# Side-chain changes in a nanobody modelled against a CAP-Gly domain

Target, a CAP-Gly domain-containing protein from Protostomia: MSGQGSKAGTLKYRGTTEFAPGDWCGVELDEPVGKNDGSVEGVRYFKCEPKFGLFAPAHKLSKSPSSRRPSTMSDPPAAWICP

Starting binder, a nanobody (VHH): QVQLVESGGGLVQAGGSLRLACIASGRDLSTNPMAWFRQAPGKEREFVAAITGFSGRLYYGESVKGRFTISRDNAKNTVYLQMNRLKPEDTAVYFCAAALYPISNSFEPSDYDFWGQGTQVTVSS

The two are predicted to dock like this:
């Protein structure tokens, strides 16, 4: 049985939320293995297709090595790995 | 390892009441979304009730609204389902489920990461 593994995606939201205290990150995943469409409990933080959105506490995300290039004015959103 | 264990099922006459419990171990789930689903023979799992994580909002399936109440006792890492005015159509295996991450209001089985083994509820007419 497989199903364990990192979830990769693009950071779409960072900050506080209405569903829980603390610093949260909203990620649009590369595969439909998430839990939402960018909204949680009726509040929208970003927009994506159903099952592609995932919120995790900011400290649980790690930036992928290929996404750690220095920023420029038009940098794309960083890719993130959620354990 | 996270375990969810349901209890409190059994045989009851129509109009009666039962209280199910879902005891979690291996992880503190007091701030995680949790839910009850049920499955009658030959049918797909049906959403029954849910409680959100930190906010603690409660949601119910239309067929049980006003009769069933979900609640949580964080000191015991336990979620309950109080089932009143039971009907024969409530007969099913009842499953407890929990999610690791915040979920939307779709209440699909795929939103939940951990599942109990289920407890049988049988309502005789």
């Amino acid at each position: 049985m497989s199903g364990q593994g990192s979830k990769a995606g693009t950071l779409k939201y960072r900050g506080t939320t209405e569903f829980a205290p603390g610093d949260w990150c909203g990620v649009e995943l590369d595969e439909p293995v998430g839990k939402n469409d960018g909204s949680v409990e009726g509040v929208r933080y970003f927009k994506c297709e159903p099952k592609f959105g995932l919120f995790a506490p900011a400290h649980k995300l790690s930036k992928s090595p290929s996404s750690r290039r220095p920023s420029t004015m038009s940098d794309p959103p960083a890719a993130w790995i959620c354990p | 390892q996270v375990q969810l264990v349901e209890s409190g099922g059994g045989l009851v006459q129509a109009g009666g009441s039962l209280r199910l419990a879902c005891i979690a171990s291996g992880r503190d789930l007091s701030t995680n979304p949790m839910a009850w689903f049920r499955q009658a023979p030959g049918k797909e799992r049906e959403f029954v009730a849910a409680i959100t994580g930190f906010s603690g909002r409660l949601y119910y399936g239309e067929s049980v609204k006003g009769r069933f109440t979900i609640s949580r006792d964080n000191a015991k890492n336990t979620v309950y389902l109080q089932m009143n005015r039971l009907k024969p159509e409530d007969t099913a295996v009842y499953f407890c489920a929990a999610a690791l991450y915040p979920i939307s209001n779709s209440f699909e089985p795929s939103d939940y990461d951990f599942w109990g083994q289920g407890t049988q509820v049988t309502v005789s007419s």

The site comprises the target's strand residues Lys7, Trp24, Leu54 and Phe55, loop segments Glu18–Pro21, Gly34–Asp37 and Ser39–Gly42, and loop residues Lys51 and Pro83. Numbering is sequential along each chain and follows no antibody scheme.

All structures and binding effects described here are computed, not measured. Each variant is compared with the parent, the best design up to that point.

## Ser55 to Thr

With threonine in place of the binder's Ser55, in CDR2, the modelled interaction gets stronger. The starting design has no reliable placement, whereas Thr55 rests against target Phe19 and Glu41 and hydrogen-bonds to the latter. Threonine keeps the hydroxyl and adds a methyl, which plausibly suits this mixed aromatic and acidic surface. This variant becomes the parent.

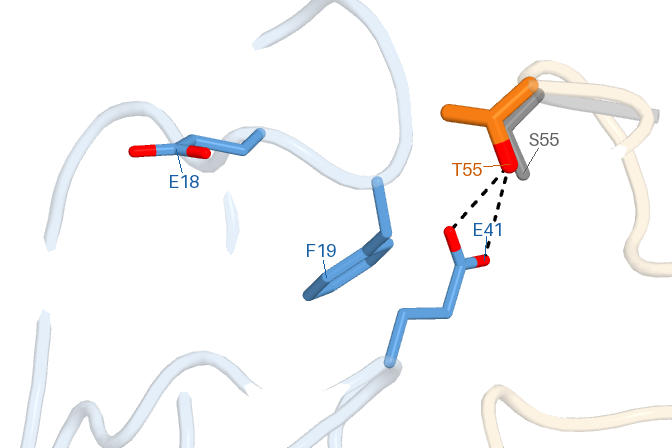
Ser55 to Thr near target Glu18, Phe19 and Glu41, with the old side chain gray, the new one orange and target residues blue. Dashes in these pictures mark polar contacts in a single prediction; only those that persist from model to model count as bonds in the text.

## Asp111 to Thr

Threonine in place of Asp111, in CDR3, has a neutral predicted effect. A salt bridge to target Lys51 disappears, while the backbone hydrogen bond to target Lys35 persists. New packing against that lysine, and a backbone hydrogen bond from binder Pro102 to target Asn36, may compensate. The parent is retained.

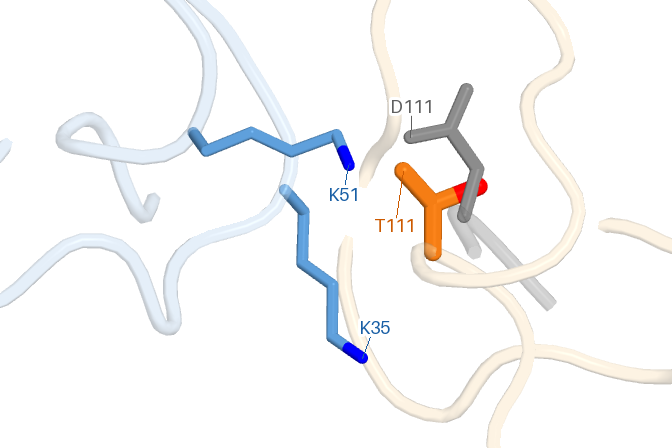
Asp111 to Thr near target Lys35 and Lys51.

## Tyr59 to His

Histidine in place of Tyr59, in CDR2, weakens the modelled interaction and is dropped. The complex loses its well-defined arrangement, although Tyr59 makes no consistent contact with the target, so the contacts offer no explanation.

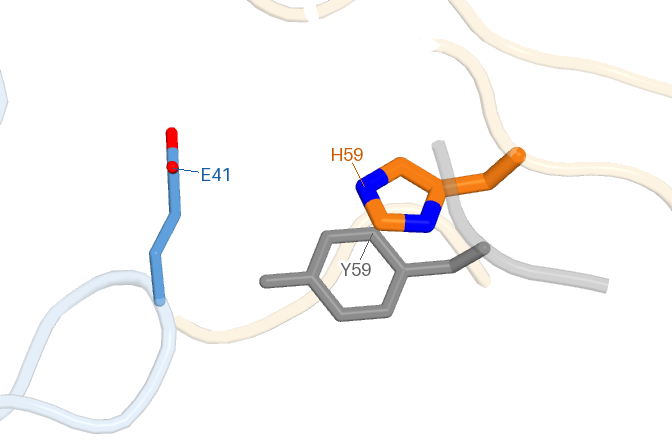
Tyr59 to His near target Glu41.

## Thr52 to Gln, Tyr101 to Phe and Ser110 to Asp

This variant has glutamine in place of Thr52, phenylalanine in place of Tyr101 and aspartate in place of Ser110. The predicted effect is strongly negative, and the binder can no longer be placed reliably. In the parent, Thr52 lies against target Glu41 and Ser110 hydrogen-bonds to target Lys51. Tyr101 contacts target Lys35 and Leu54 and hydrogen-bonds to the backbone of target Pro83. No single change can be blamed, and none is kept.

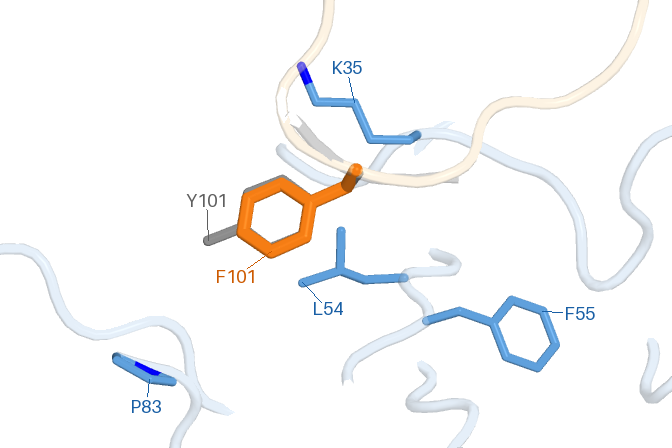
Tyr101 to Phe near target Lys35, Leu54, Phe55 and Pro83.

## Asn105 to Ser

Serine in place of Asn105, in CDR3, leaves the modelled interaction essentially unchanged. Asparagine lies against target Glu41, while the shorter serine only grazes Glu41 and Gly42; binder Tyr101 gains contact with target Ala56. The asparagine contact seems dispensable, but the parent stands.

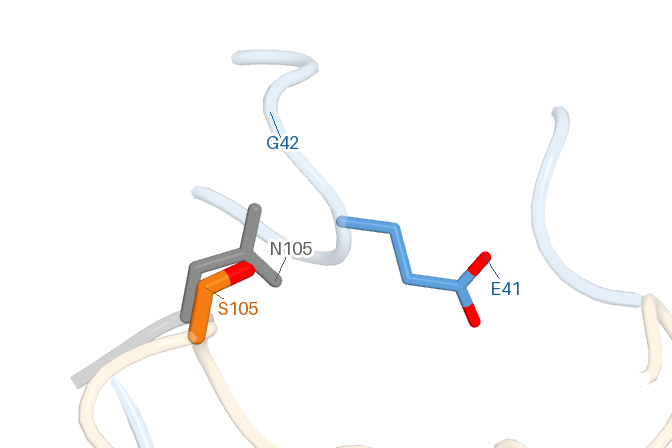
Asn105 to Ser near target Glu41 and Gly42.

## Thr52 to Asn

The predicted effect of asparagine in place of Thr52, in CDR2, is negative, and the change is discarded. Threonine sits against target Glu41; with asparagine, the binder's position becomes uncertain. Threonine's compact, branched shape may fit here in a way that polarity alone cannot replace.

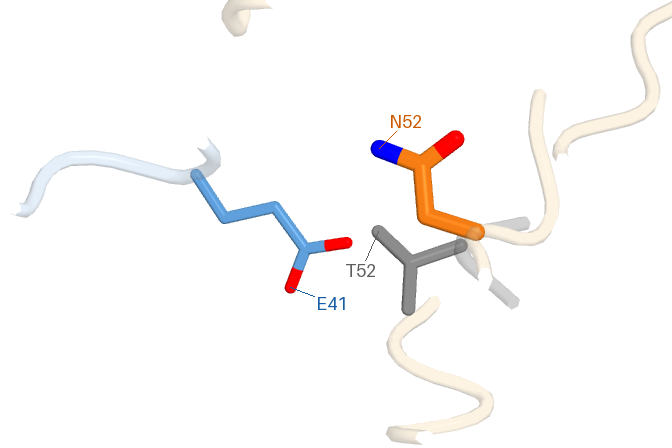
Thr52 to Asn near target Glu41.

## Thr52 to Ser, Ser104 to Glu and Asp113 to Ser

With serine in place of both Thr52 and Asp113, and glutamate in place of Ser104, the modelled interaction gets weaker. No dependable complex emerges. In the parent, Ser104 touches target Asn36 and shares a backbone hydrogen bond with target Lys35, which also forms a salt bridge with Asp113. Removing that charge pair or trimming Thr52 beside target Glu41 could contribute, as could the longer residue at 104. The parent stays.

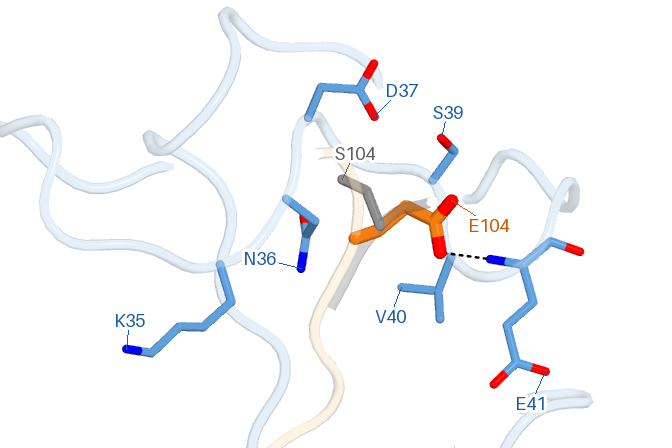
Ser104 to Glu near target Lys35, Asn36, Asp37 and Ser39–Glu41.

## Ser104 to Phe, Ser110 to Gly and Asp113 to Ser

Here CDR3 carries phenylalanine in place of Ser104, glycine in place of Ser110 and serine in place of Asp113. The modelled interaction gets much weaker, and the variant is set aside. Its placement is unresolved. It lacks the side chains that bond to target Lys51 and Lys35, and puts a bulky ring by the polar loop around target Asn36; these effects cannot be separated.

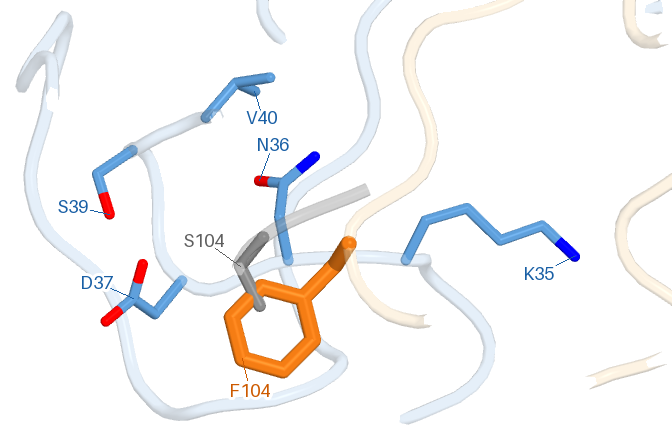
Ser104 to Phe near target Lys35, Asn36, Asp37, Ser39 and Val40.

## Phe54 to Trp, Ser110 to Trp and Phe114 to Leu

Tryptophan in place of both Phe54 and Ser110, with leucine in place of Phe114, has a positive predicted effect. Trp54 keeps phenylalanine's contacts with target Ala20 and Pro21, but not Phe19. Trp110 exchanges serine's hydrogen bond to target Lys51 for packing against Lys35 and Lys51, plus a backbone hydrogen bond to Lys35. Position 114 has no lasting target contact before or after.

A broad ring suits the lysines' hydrocarbon stems, though the gain belongs to the changes together. It comes despite binder Thr55 losing its packing against target Glu41, Arg57 its salt bridge to Glu41, and Ser104 its backbone bond to Lys35. All three changes enter the parent.

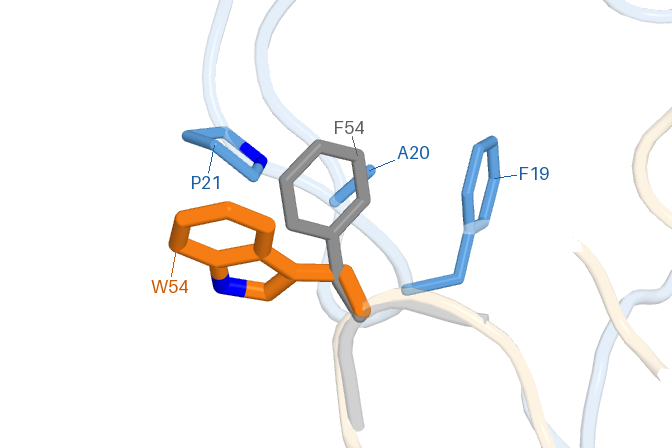
Phe54 to Trp near target Phe19, Ala20 and Pro21.

## Pro33 to Ile

Isoleucine in place of Pro33, in CDR1, makes the modelled interaction weaker and is not kept. Neither residue consistently touches the target, so the effect is probably indirect. Binder Trp54, Pro102 and Ser104 gain contacts, but Thr55 leaves target Phe19, Asn105 leaves target Glu41, and Trp110 loses its backbone bond to target Lys35. Proline may help position the neighbouring loops.

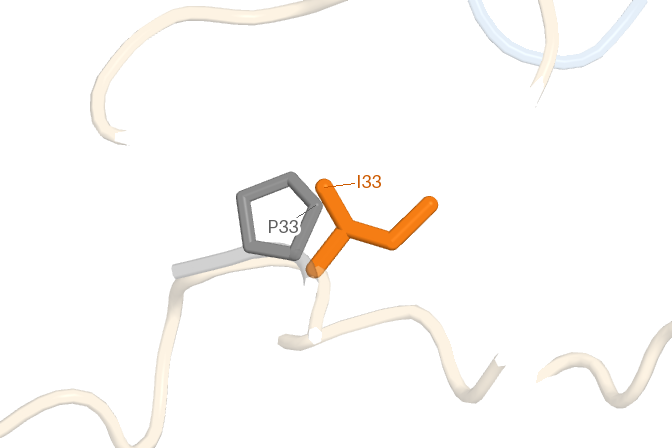
Pro33 to Ile, with no target residue close enough to be drawn.

## Tyr101 to Trp

For tryptophan in place of Tyr101, in CDR3, the predicted effect is neutral. The larger ring keeps the contacts with target Lys35 and Leu54 and reaches Ala56. Binder Ser104 gains a hydrogen bond to the backbone of target Ser39, while Asn105 loses touch with target Glu41. Extra bulk appears tolerated without benefit, and tyrosine stays.

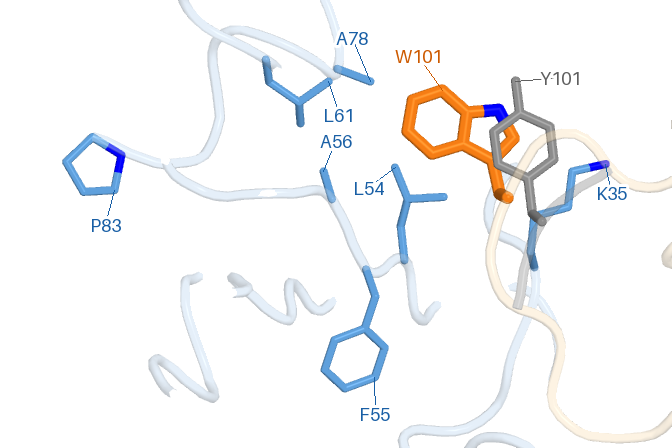
Tyr101 to Trp near target Lys35, Leu54, Phe55, Ala56 and Pro83.

## Asp111 to Thr alongside Trp110

With threonine in place of Asp111 in the current parent, the modelled interaction gets stronger. Both residues merely brush target Lys35, and binder Pro102 again gains a backbone hydrogen bond to target Asn36. Aspartate no longer pairs with target Lys51 in this parent, which may explain why a previously neutral change now helps: there is no salt bridge to forfeit. Thr111 is carried forward.

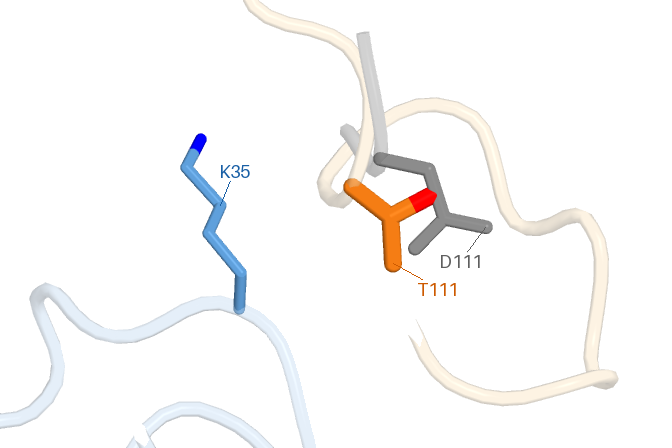
Asp111 to Thr near target Lys35.

## Tyr101 to Phe

Phenylalanine in place of Tyr101 makes no appreciable difference to the modelled interaction. Both rings lie against target Lys35 and Leu54. Together with the tryptophan variant, this suggests that the ring matters more than the hydroxyl. The parent keeps tyrosine.

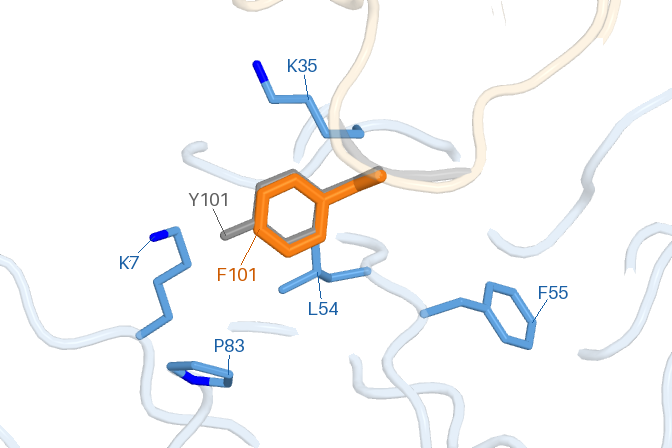
Tyr101 to Phe near target Lys7, Lys35, Leu54, Phe55 and Pro83.

## Ser104 to Asp and Phe107 to Tyr

The predicted effect of aspartate in place of Ser104 and tyrosine in place of Phe107 is positive, giving a new parent. Ser104 contacts target Asn36, whereas Asp104 nestles against target Ser39 and Val40 and hydrogen-bonds to Ser39 and the backbone of Glu41 and Gly42. A short carboxylate is well suited to hydroxyl and backbone NH donors, perhaps offsetting the like charge of nearby target Asp37.

Binder Pro102 and Trp110 lose their backbone bonds to the target, and Asn105 its contact with Glu41. Neither residue at 107 engages the target steadily, so Asp104 is the likelier contributor, though it is not tested alone.

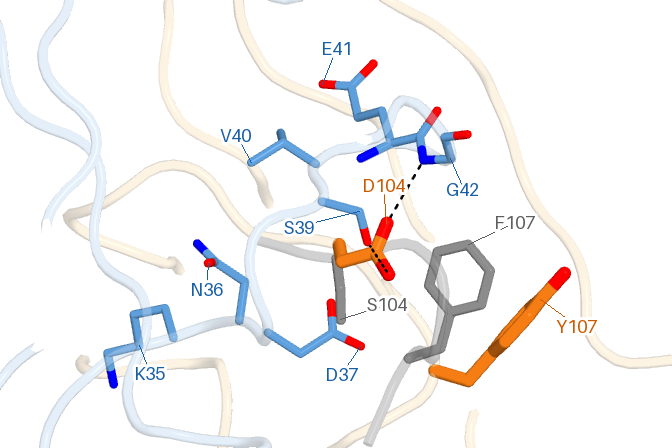
Ser104 to Asp and Phe107 to Tyr near target Lys35–Asp37 and Ser39–Gly42.

## Gly53 to Ala, Trp54 to Phe and Thr111 to Leu

Combining alanine in place of Gly53, phenylalanine in place of Trp54 and leucine in place of Thr111 greatly weakens the modelled interaction. Local contacts explain little: position 53 still skims target Glu41, position 54 covers target Phe19–Pro21 with either ring, and Leu111 makes fuller contact with target Lys35.

Elsewhere, binder Thr55 leaves target Phe19, and Asp104 shifts toward target Asn36, losing Val40 and its bond to the Glu41 backbone. Trp110 regains its bond to Lys35. These shifts may underlie the loss, but cannot be assigned to one change. The parent is retained.

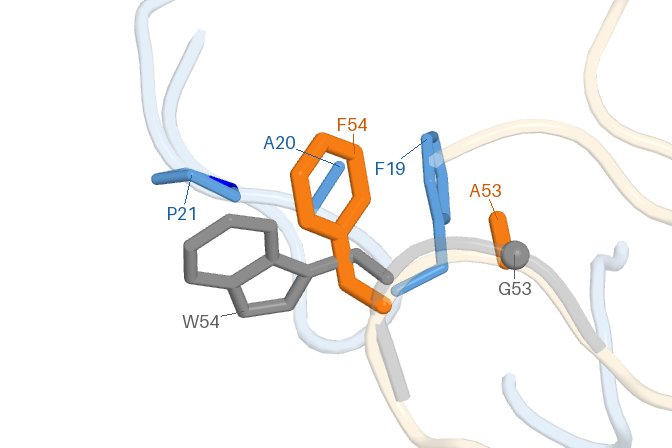
Trp54 to Phe and Gly53 to Ala near target Phe19, Ala20 and Pro21.

## Ile103 to Gly

Glycine in place of Ile103, in CDR3, has a large negative predicted effect and is discarded. Ile103 forms a main-chain hydrogen bond with target Glu41; glycine only grazes the surrounding loop. Binder Asp104 loses its packing against target Ser39 and Val40 and its bond to the Glu41 backbone, moving toward Lys35 and Asn36, while Trp110 regains its bond to Lys35. Branched isoleucine probably restrains CDR3 in a shape that flexible glycine cannot hold.

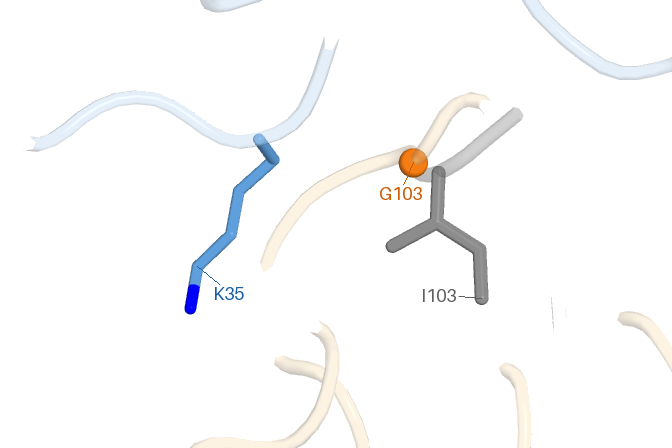
Ile103 to Gly near target Lys35.

## Asp104 to Leu, Trp110 to Ser and Thr111 to Asp

With leucine in place of Asp104, serine in place of Trp110 and aspartate in place of Thr111, the modelled interaction gets far weaker. The binder has no trustworthy placement. Leucine cannot reproduce aspartate's side-chain hydrogen bonds in the target's Ser39–Gly42 loop, serine offers little surface to target Lys35 and Lys51, and Asp111 reverses an earlier gain. All may contribute, and the parent stands.

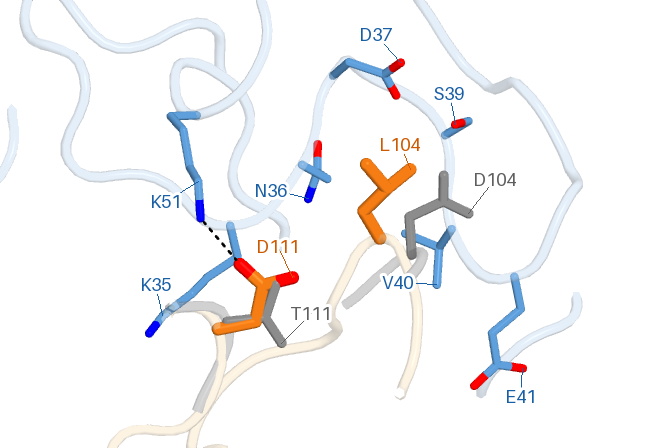
Asp104 to Leu and Thr111 to Asp near target Lys35–Asp37, Ser39–Glu41 and Lys51.

## The resulting design

Best design overall: QVQLVESGGGLVQAGGSLRLACIASGRDLSTNPMAWFRQAPGKEREFVAAITGWTGRLYYGESVKGRFTISRDNAKNTVYLQMNRLKPEDTAVYFCAAALYPIDNSYEPWTYDLWGQGTQVTVSS

It differs from the start by Trp54, Thr55, Asp104, Tyr107, Trp110, Thr111 and Leu114. Its modelled interaction is much stronger, although the predicted interface is only moderately certain.

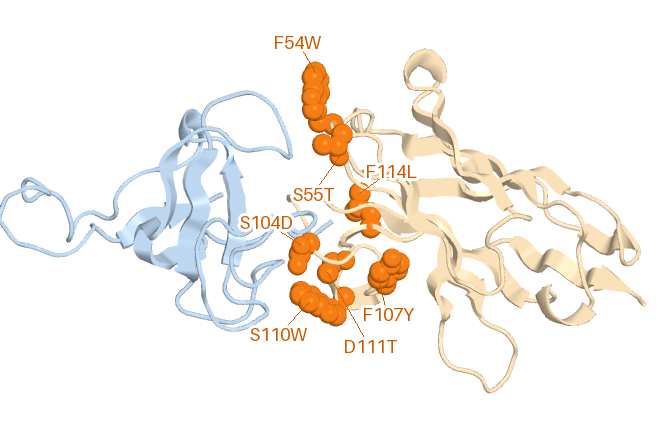
The final complex, with the target pale blue, the binder pale orange and side chains that differ from the start as orange spheres.

## What the predictions favor

In CDR2, the predictions favor threonine at 52 and 55 beside target Glu41, and an aromatic residue at 54 over target Phe19–Pro21. In CDR3, any of the tested rings at 101 serves against target Lys35 and Leu54. Pro102, never varied, contacts target Phe19, Trp24, Val40 and Phe55, and Ile103 pairs its backbone with Glu41.

The favored combination also includes a short hydrogen-bond acceptor, Asp104, for the target's Ser39–Gly42 loop, a broad Trp110 against its Lys35 and Lys51, neutral Thr111, and acidic Asp113 opposite Lys35. Support for positions 54, 104, 110 and 113 comes only from combined changes.

The predictions disfavor glycine at 103, asparagine at 52, isoleucine at 33 and histidine at 59, although Pro33 and Tyr59 lack steady target contacts. Combinations that put larger residues at 104 or remove Asp113 also fare poorly in the models.